# An antibody Fv against shikimate dehydrogenase

## The two chains on the target

We began with an antibody Fv seated against shikimate dehydrogenase from Bacteroidota, possibly just one domain of the enzyme. Every complex here was modelled, and every outcome is a prediction drawn from those models rather than a measurement.

Target: MAAGSATVVQPVADGDQQGIIQALVLGTGGASKAVCFGLEQLGVPYVCVSRTPGPDRLTYEALTADLYQSHRLIVNTTPLGMSPKTETCPPLDYDRLGEGYLLFDLVYNPAMTRFLNEGAVRGALVKNGLEMLHLQAEAAWAIWQG

Starting design: VH: EVQLQESGPSLVKPSQTLSLTCSVTGDARLVDALSWIRKFPGNKLEYMGYINLLDFTNYHPSLKSRISITRDTSKNQHYLQLSSVTTEDTATYYCANTQRGYWGEGTLVTVSA VL: DIVLTQSPATLSVTPGDSVSLSCRASQSVGQNLHWYQQKSHESPRLLIKYAFLLRSGIPSRFSGSGSGTDFTLSINSVETEDFGMYFCQQIKRNHPTFGGGTKLEIK

Computed backbone of the complex, before any changes:
């Protein structure tokens, strides 16, 4: 089994070694449910974020400084930023991001979405979702083969 | 859907190793990661640790020298071992995927001479 | 370790009363605090995530508030099914810790 497939969703924040790594999952559709399932099987607590209120989710306006500070893994599962509408991005407060954050975008076309670029220019680590989905699928496949 | 069931001895002598099994029936993929939690007499809960689908473990620091959490995917089982038990380890032990809300029924383990 | 202190230890009420249960943390956990319910002979059930986010399927009479070190679980108009133990849990730091619990019982 490739160890690299598992590390894509592992905690990456190293500024607080005692902190529990937690995630924001942007979007609430089918791709979001798949990401949430993976985070649950990695033991990574998460909260879903959507433009609209609902059970088990926050709106972007409800995100507080504390939630940004504790949720340093941010996964975009929305189609925002996907070609051809590459100028779009999730409406996060990007000025709260920086070093110690890891952004994953399930959008892979373009490879550098606006979401990823807004984080990268502030010092966040960024990855697109083809690598993430591939690594999670390999881990799940290996478990079922096992 | 999935069911979790703890099993093992209900009585363990001091200084021995407590060994419990969590058996998973139904769709085991829903609970590849499981935590162990115990409830002491007096209703105090303690999070003991977890193992995830990558076999990464995270243990309560006070238990780290005595605890081992493992799993066997071919049997759909997770295991808890707690060495050098004392009467203070008497508790009801649960396995759970707390994020999905799947918990076993719990098994009472008494540590007594 | 982050110690969570719950008060009162026991709260006796009549169905229909509104109640508040307190949880205080020994150091700030921000909003990284969950609330669980455990009824007799049942496993714990997660009610509220991140201090205030009500889980799907939990009645709206439950609500949570607070941040930092002081947190409150409120039950507006207690129903007979609500009696049992209530625990807070912090998830800011390894390892997660639970409070000592509040027993909600019928007067």
């Amino acid at each position: 089994m490739a160890a690299g497939s598992a590390t894509v969703v592992q905690p990456v924040a190293d500024g607080d070694q005692q902190g529990i790594i937690q995630a924001l999952v942007l979007g609430t559709g089918g791709a979001s449910k798949a990401v949430c399932f993976g985070l649950e099987q990695l033991g990574v607590p998460y909260v879903c974020v959507s433009r609209t209120p609902g059970p088990d989710r926050l709106t972007y306006e409800a995100l507080t400084a504390d939630l940004y500070q504790s949720h340093r893994l941010i996964v975009n599962t929305t189609p925002l930023g996907m070609s051809p509408k590459t100028e779009t991005c999730p409406p996060l407060d990007y000025d709260r991001l920086g070093e110690g954050y890891l952004l994953f975008d399930l959008v892979y076309n373009p490879a550098m979405t606006r979401f990823l670029n807004e984080g990268a220019v502030r010092g966040a680590l960024v990855k697109n979702g083809l690598e993430m989905l591939h690594l999670q699928a390999e881990a799940a496949w290996a478990i079922w083969q096992g | 859907e999935v069911q979790l069931q703890e099993s093992g001895p209900s009585l363990v002598k001091p200084s021995q190793t407590l060994s419990l099994t969590c058996s998973v029936t139904g769709d085991a993929r829903l609970v590849d990661a499981l935590s162990w939690i115990r409830k002491f007499p007096g209703n105090k809960l303690e999070y003991m640790g977890y193992i995830n689908l990558l076999d990464f473990t995270n243990y309560h620091p006070s238990l780290k020298s005595r605890i081992s959490i493992t799993r066997d995917t071919s049997k759909n089982q997770h295991y808890l071992q707690l060495s050098s038990v004392t009467t203070e380890d008497t508790a009801t032990y649960y396995c759970a995927n707390t994020q999905r809300g799947y918990w076993g029924e719990g098994t009472l383990v008494t540590v007594s001479a | 370790d982050i110690v969570l202190t719950q008060s009162p230890a026991t709260l006796s009420v009549t169905p229909g009363d509104s109640v508040s249960l307190s949880c205080r943390a020994s150091q700030s956990v921000g909003q990284n605090l969950h609330w669980y319910q455990q009824k007799s002979h049942e496993s714990p059930r997660l009610l509220i995530k991140y201090a205030f986010l009500l889980r799907s399927g939990i009645p709206s009479r439950f609500s949570g508030s607070g941040s930092g070190t002081d947190f409150t679980l409120s039950i507006n108009s207690v129903e007979t099914e609500d009696f049992g133990m209530y625990f807070c849990q912090q998830i800011k730091r390894n390892h997660p810790t639970f409070g000592g619990g509040t027993k909600l019982e019928i007067k």

H: and L: mark the binder's heavy and light chains, numbered sequentially, and residues without a prefix belong to the target.

The heavy chain gathered around the helix carrying Phe37, Glu40, Gln41 and Leu42, with H:Arg100 forming a salt bridge to Glu40. In the light chain, CDR-L3 followed the backbone at Gln18 and Ile20, CDR-L2 reached Gln22, Asp56, Leu58 and His71, and CDR-L1 met Gln22, Thr64 and Ser70. Each trial was built on the incumbent, the best design so far, and compared with it.

## The Gln41 helix and the light-chain loops

Trial 1 made H:Leu53Ile in CDR-H2, and the modelled interface improved. Isoleucine kept the backbone hydrogen bond and packing with Gln41 but let go of Leu42. The pose shifted, bringing H:Arg29 against Phe37 and H:Gln99 against Tyr46, so branching nearer the backbone may have favored a better seating. This became the incumbent.

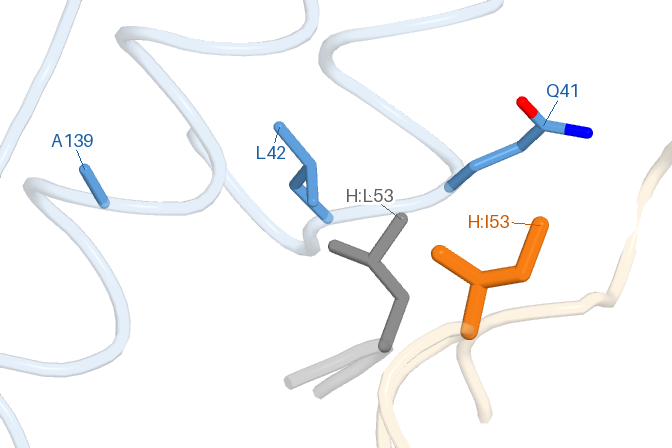
H:Leu53Ile beside Gln41, Leu42 and Ala139, with the old side chain gray, the new one orange and the target blue. Dashes in these pictures mark polar contacts in a single prediction; some don't hold up in repeat predictions, and the text doesn't count them.

Trial 2, L:Gln31Asn in CDR-L1, ranked worse. Glutamine had hydrogen-bonded to Thr64 and rested against Leu67, whereas asparagine held no lasting contact. The pose moved, and H:Gln99 left Glu40. In this setting, the shorter amide apparently fell out of reach.

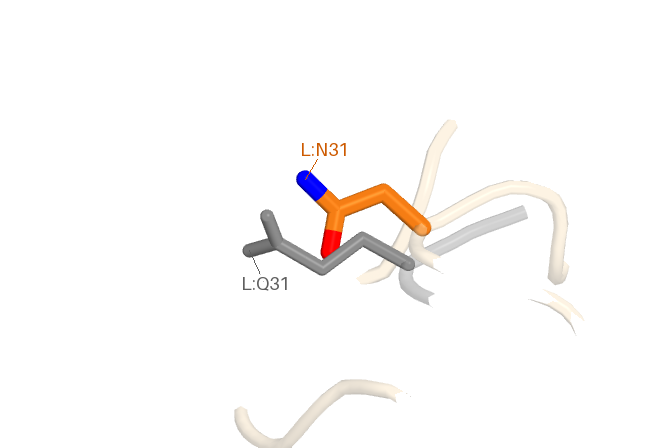
L:Gln31Asn, with the old binder laid onto the new pose and no target residue near enough to draw.

Trial 3 combined L:Leu53Gln, L:Ser56Ala and L:Lys92Leu, giving a far poorer predicted binder. The model could not place it reliably. The original residues had supplied packing against Asp56 and Leu58 and backbone bonds to Asp56 and Ile20. A polar glutamine may have suited Leu58 badly, but no mutation was tested separately.

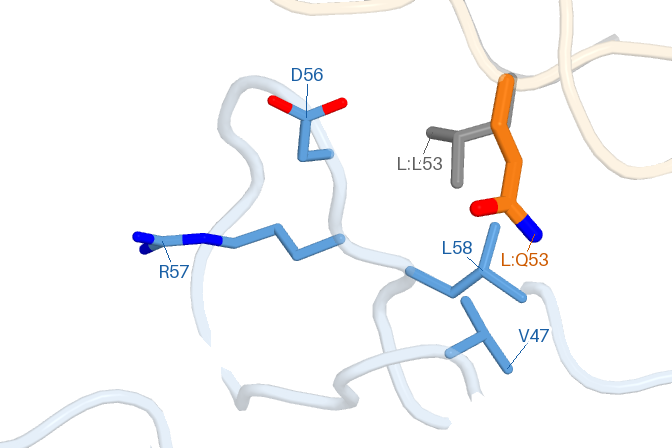
L:Leu53Gln laid onto the earlier pose, near Val47, Asp56, Arg57 and Leu58.

With L:Ile91Met and L:Lys92Tyr in trial 4, predicted affinity was much lower. Methionine kept the backbone bond to Gln22 and lay against Ile20 and Pro45. Tyrosine lost the backbone pairing with Ile20 and only grazed Asp66, Gln69 and Ser70. L:Asn32 and L:Tyr50 also lost their bonds to Gln22, suggesting that reshaping CDR-L3 had disturbed its neighbors.

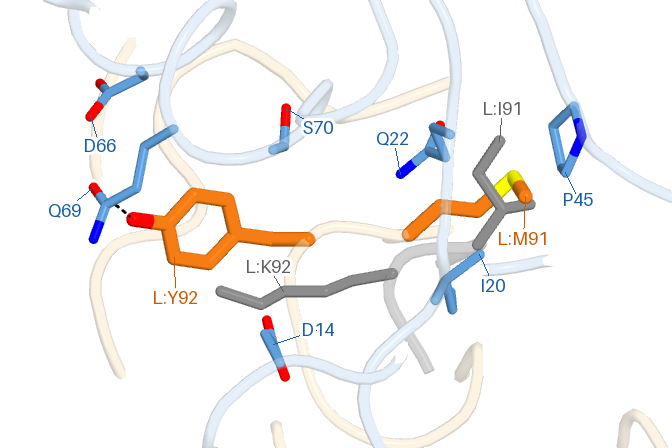
L:Ile91Met and L:Lys92Tyr among Ile20, Gln22, Pro45, Asp66, Gln69 and Ser70.

In trial 5, H:Arg29Ser in CDR-H1 made the modelled interaction much weaker. Arginine's long side chain had lain against Phe37. Serine made a backbone bond to Gln41 instead, in a shifted pose, and that probably did not repay leaving the aromatic ring.

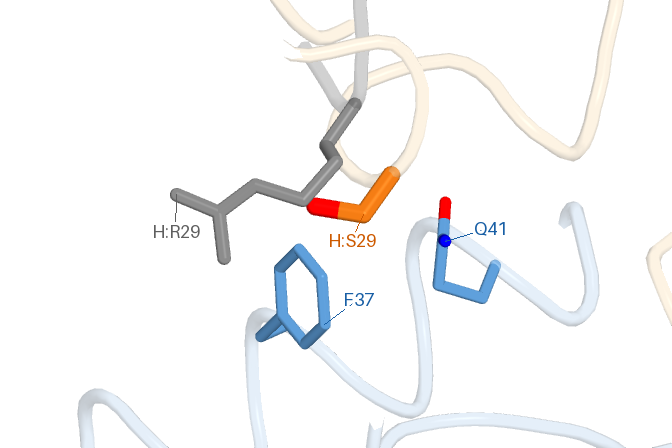
H:Arg29Ser beside Phe37 and Gln41.

Trial 6 introduced H:Asp32Ile, L:Arg55Phe and L:Asn94Arg, and the modelled interface deteriorated. H:Ile32 still met Gln41, and L:Arg94 gained hydrogen bonds to Gln18. Phenylalanine could not keep the salt bridge to Asp56, although L:Lys49 formed one. Contacts from H:Arg29 to Phe37, L:Ser56 to Asp56 and L:Ile91 to Gln22 also went, so scattered losses seemingly outweighed the gains.

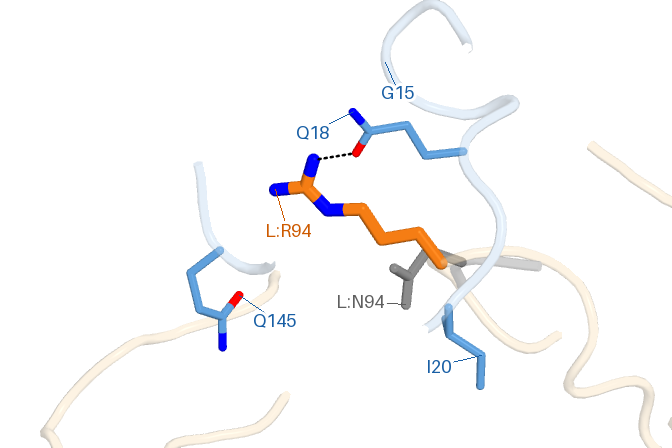
L:Asn94Arg near Gly15, Gln18, Ile20 and Gln145.

Trial 7 paired H:Ile53Leu with L:Tyr50His and ranked far worse, with no dependable placement on the target. Tyrosine had hydrogen-bonded to Gln22 and His71 while lying against Val47 and Leu67, a span the smaller histidine might not cover. The heavy-chain mutation also undid the gain from trial 1, so both may have contributed.

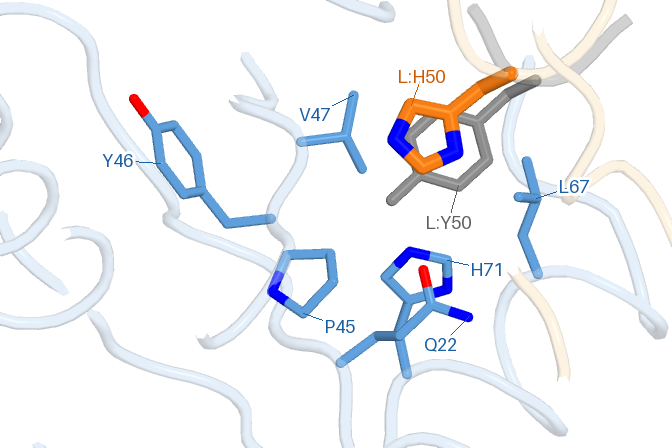
L:Tyr50His laid onto the earlier pose, among Gln22, Val47, Leu67 and His71.

## CDR-H2 and the Glu40 surface

H:Leu54Arg, in trial 8, left predicted affinity about the same. Leucine had rested against Leu42, which arginine only brushed, while L:Arg93 picked up Gln18. That hydrophobic contact seemed dispensable here, but the incumbent stayed.

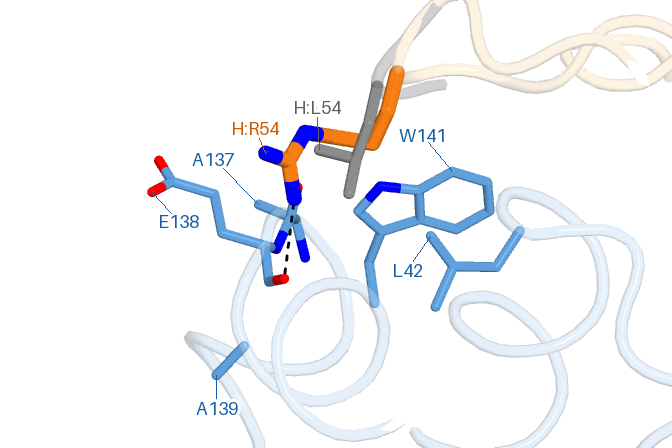
H:Leu54Arg near Leu42, Glu138, Ala139 and Trp141.

Trial 9 brought H:Phe56Tyr and H:Arg100Gln, and the design was a much poorer predicted binder. No trustworthy pose emerged. H:Phe56 had made no persistent contact, whereas H:Arg100 had paired with Glu40. Losing that positive charge was the likelier cause, though it was not isolated.

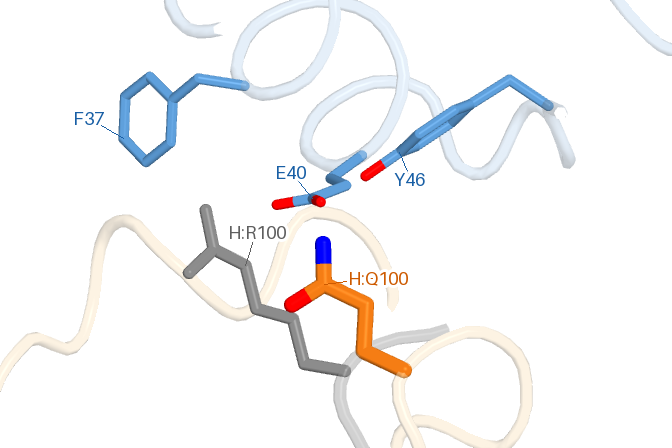
H:Arg100Gln laid onto the earlier pose, beside Phe37, Glu40 and Tyr46.

Trial 10 combined H:Arg29Ser, H:Asp32Gly and L:Gln31Asn, and the modelled interaction got stronger. This time H:Ser29 both touched Phe37 and bonded to Gln41 through its backbone, and L:Asn31 reached Thr64 and Leu67. Glycine gave up aspartate's bond to Gln41, while its neighbor H:Ala33 gained a backbone pairing with Glu40.

Notice that two of these mutations had each ranked worse alone. Glycine's flexibility may have let CDR-H1 settle where shorter side chains sufficed, but it was never tested by itself. All three entered the incumbent.

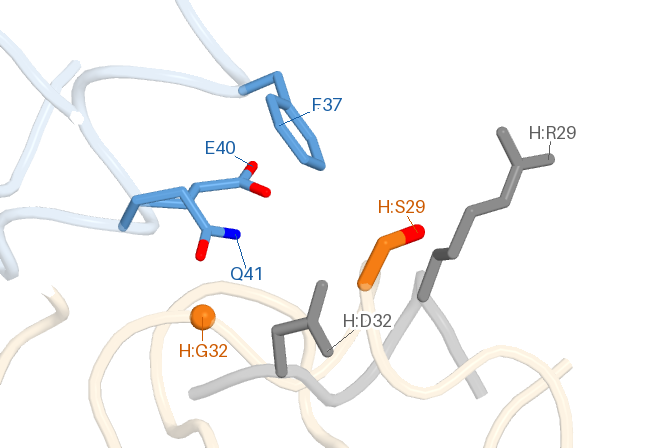
H:Arg29Ser and H:Asp32Gly beside Phe37, Glu40 and Gln41.

After H:Asn52Ser and H:Leu54Phe in trial 11, the modelled interface deteriorated sharply. Both new residues touched Leu42, but asparagine's hydrogen bond to its backbone disappeared, as did the hold of H:Ser29 on Phe37 and Gln41. Serine may have been too short, or the phenyl ring may have displaced the loop.

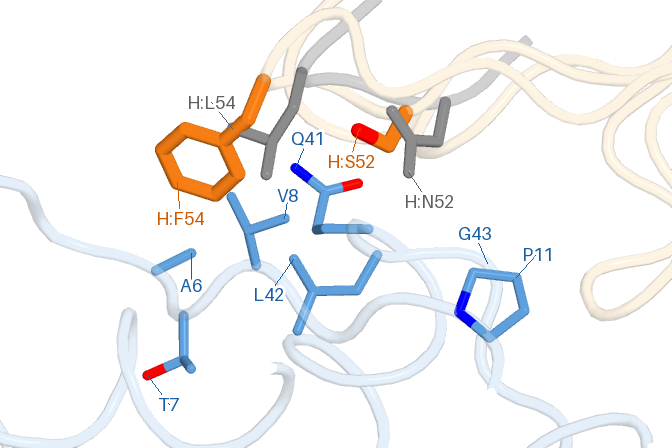
H:Asn52Ser and H:Leu54Phe near Val8, Pro11, Gln41, Leu42 and Gly43.

## The CDR3 loops and the rim

Trial 12, H:Gly101Asp with L:His95Pro, ranked better. Neither new residue held a contact with the target. Histidine had only skimmed Asp14 and Gly15, and contacts elsewhere with Asp14, Gln17 and Tyr46 were lost. The contacts therefore did not explain the gain, although replacing a glycine and adding a proline might have stiffened the loops. Both mutations were carried forward.

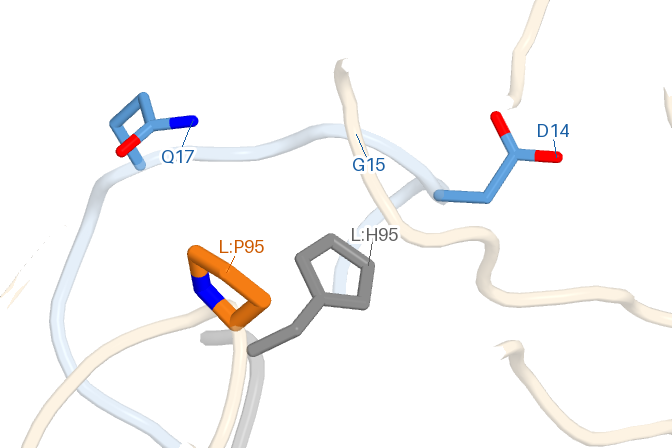
L:His95Pro near Asp14, Gly15 and Gln17.

Trial 13 made L:Asn31Tyr, L:Ser56Tyr and L:Asn94Tyr, and predicted affinity was lower. L:Tyr31 traded the hydrogen bond to Thr64 for packing there and a backbone bond to Asp66. L:Tyr56 added Pro55, and L:Tyr94 kept asparagine's contacts. Despite further light-chain gains at Asp66 and Arg57, H:Ser29 left Phe37. Perhaps the added bulk on one side compromised the other.

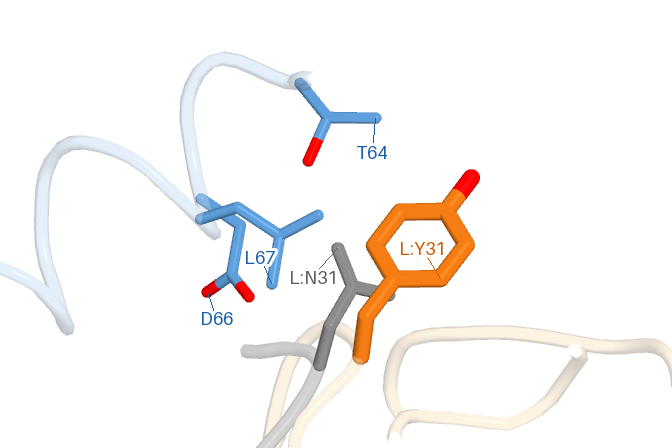
L:Asn31Tyr beside Thr64, Asp66 and Leu67.

In trial 14, H:Thr57Ser ranked about level with the incumbent and was not kept. Neither side chain engaged the target, so removing a methyl group from this part of CDR-H2 presumably mattered little.

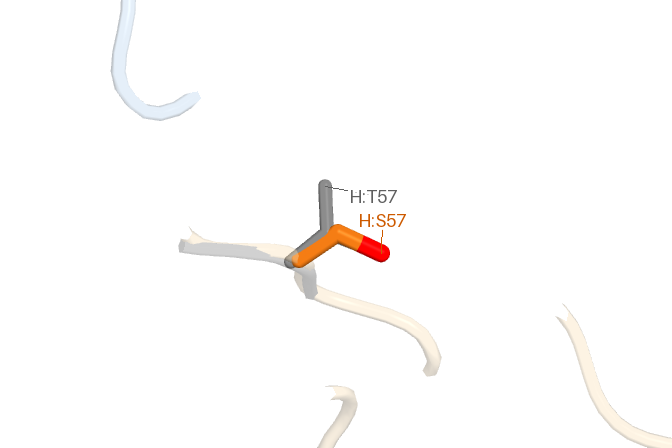
H:Thr57Ser, with the old binder laid onto the new pose and no target residue within drawing range.

With L:Tyr50Ser and L:Ser56Lys in trial 15, the modelled interaction became far weaker. L:Ser50 merely grazed Val47, giving up tyrosine's bonds to Gln22 and His71 and its packing with Leu67. L:Lys56 touched Pro55 but lost the backbone bond to Asp56. Removing the ring probably hurt, though the lysine may have too.

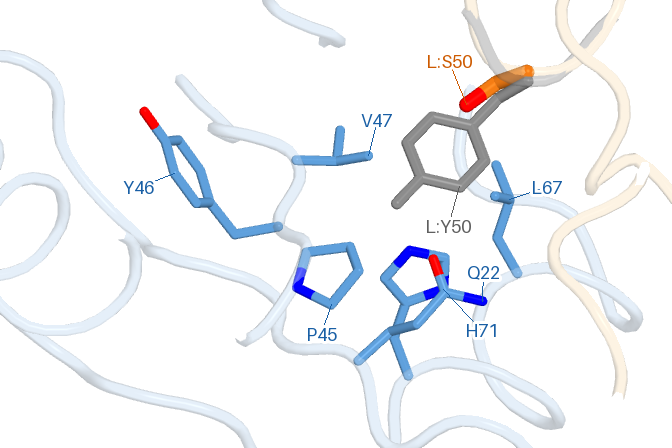
L:Tyr50Ser among Gln22, Val47, Leu67 and His71.

Trial 16, H:Phe56Ile, left the predicted affinity essentially unchanged. Phenylalanine had by now come to rest against Gln10, and isoleucine lost that contact, which suggested it contributed little. The incumbent stood.

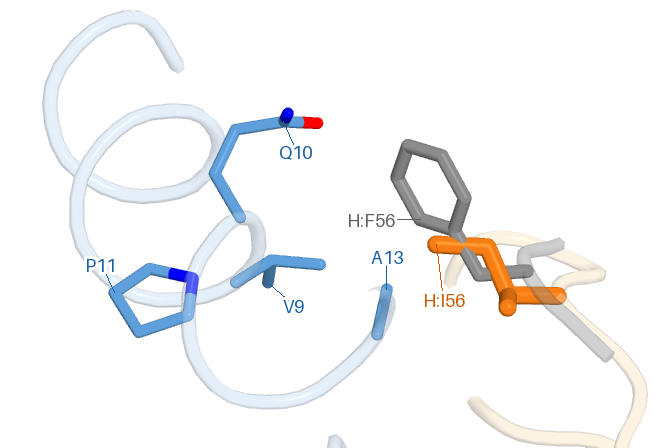
H:Phe56Ile near Val9, Gln10, Pro11 and Ala13.

## The whole interface

The best design was the one from trial 12, a far better predicted binder than the start, with a confidently modelled interface. It carried H:Arg29Ser, H:Asp32Gly, H:Leu53Ile, H:Gly101Asp, L:Gln31Asn and L:His95Pro.

Final design: VH: EVQLQESGPSLVKPSQTLSLTCSVTGDASLVGALSWIRKFPGNKLEYMGYINILDFTNYHPSLKSRISITRDTSKNQHYLQLSSVTTEDTATYYCANTQRDYWGEGTLVTVSA VL: DIVLTQSPATLSVTPGDSVSLSCRASQSVGNNLHWYQQKSHESPRLLIKYAFLLRSGIPSRFSGSGSGTDFTLSINSVETEDFGMYFCQQIKRNPPTFGGGTKLEIK

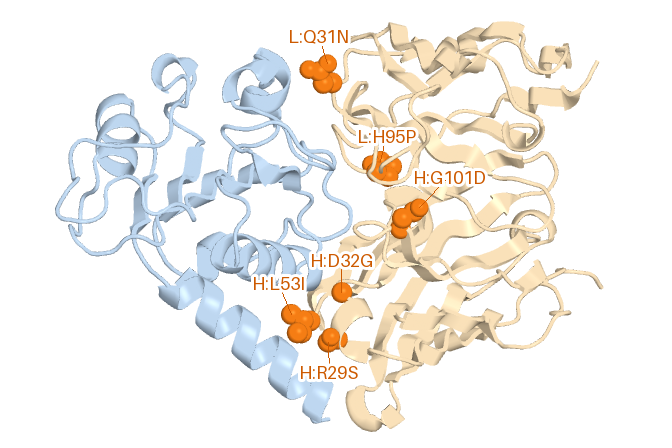
The final complex, with the target pale blue, the binder pale orange and side chains that differ from the start as orange spheres.

So what did this target want? Along its Gln41 helix, the predictions favored isoleucine at H:53 and contact with Phe37 from H:29. They also appeared to favor an amide at H:52 for the Leu42 backbone and a positive charge at H:100 for Glu40, although those positions were changed only alongside others. Small residues at H:29 and L:31 were favored as a set with H:Gly32, and disfavored singly.

On the light-chain side, with the same caution about combined mutations, the predictions favored a hydrogen-bonding aromatic at L:50 for Gln22 and His71, a hydrophobic side chain at L:53 for Leu58, and a CDR-L3 backbone paired with Gln18 and Ile20. H:Asp101 and L:Pro95 helped as a pair without steady contacts, while H:54, H:56 and H:57 tolerated the single mutations tried. The predictions argued against shrinking L:Tyr50, neutralizing H:Arg100, or adding bulky side chains that won new contacts at the expense of established ones.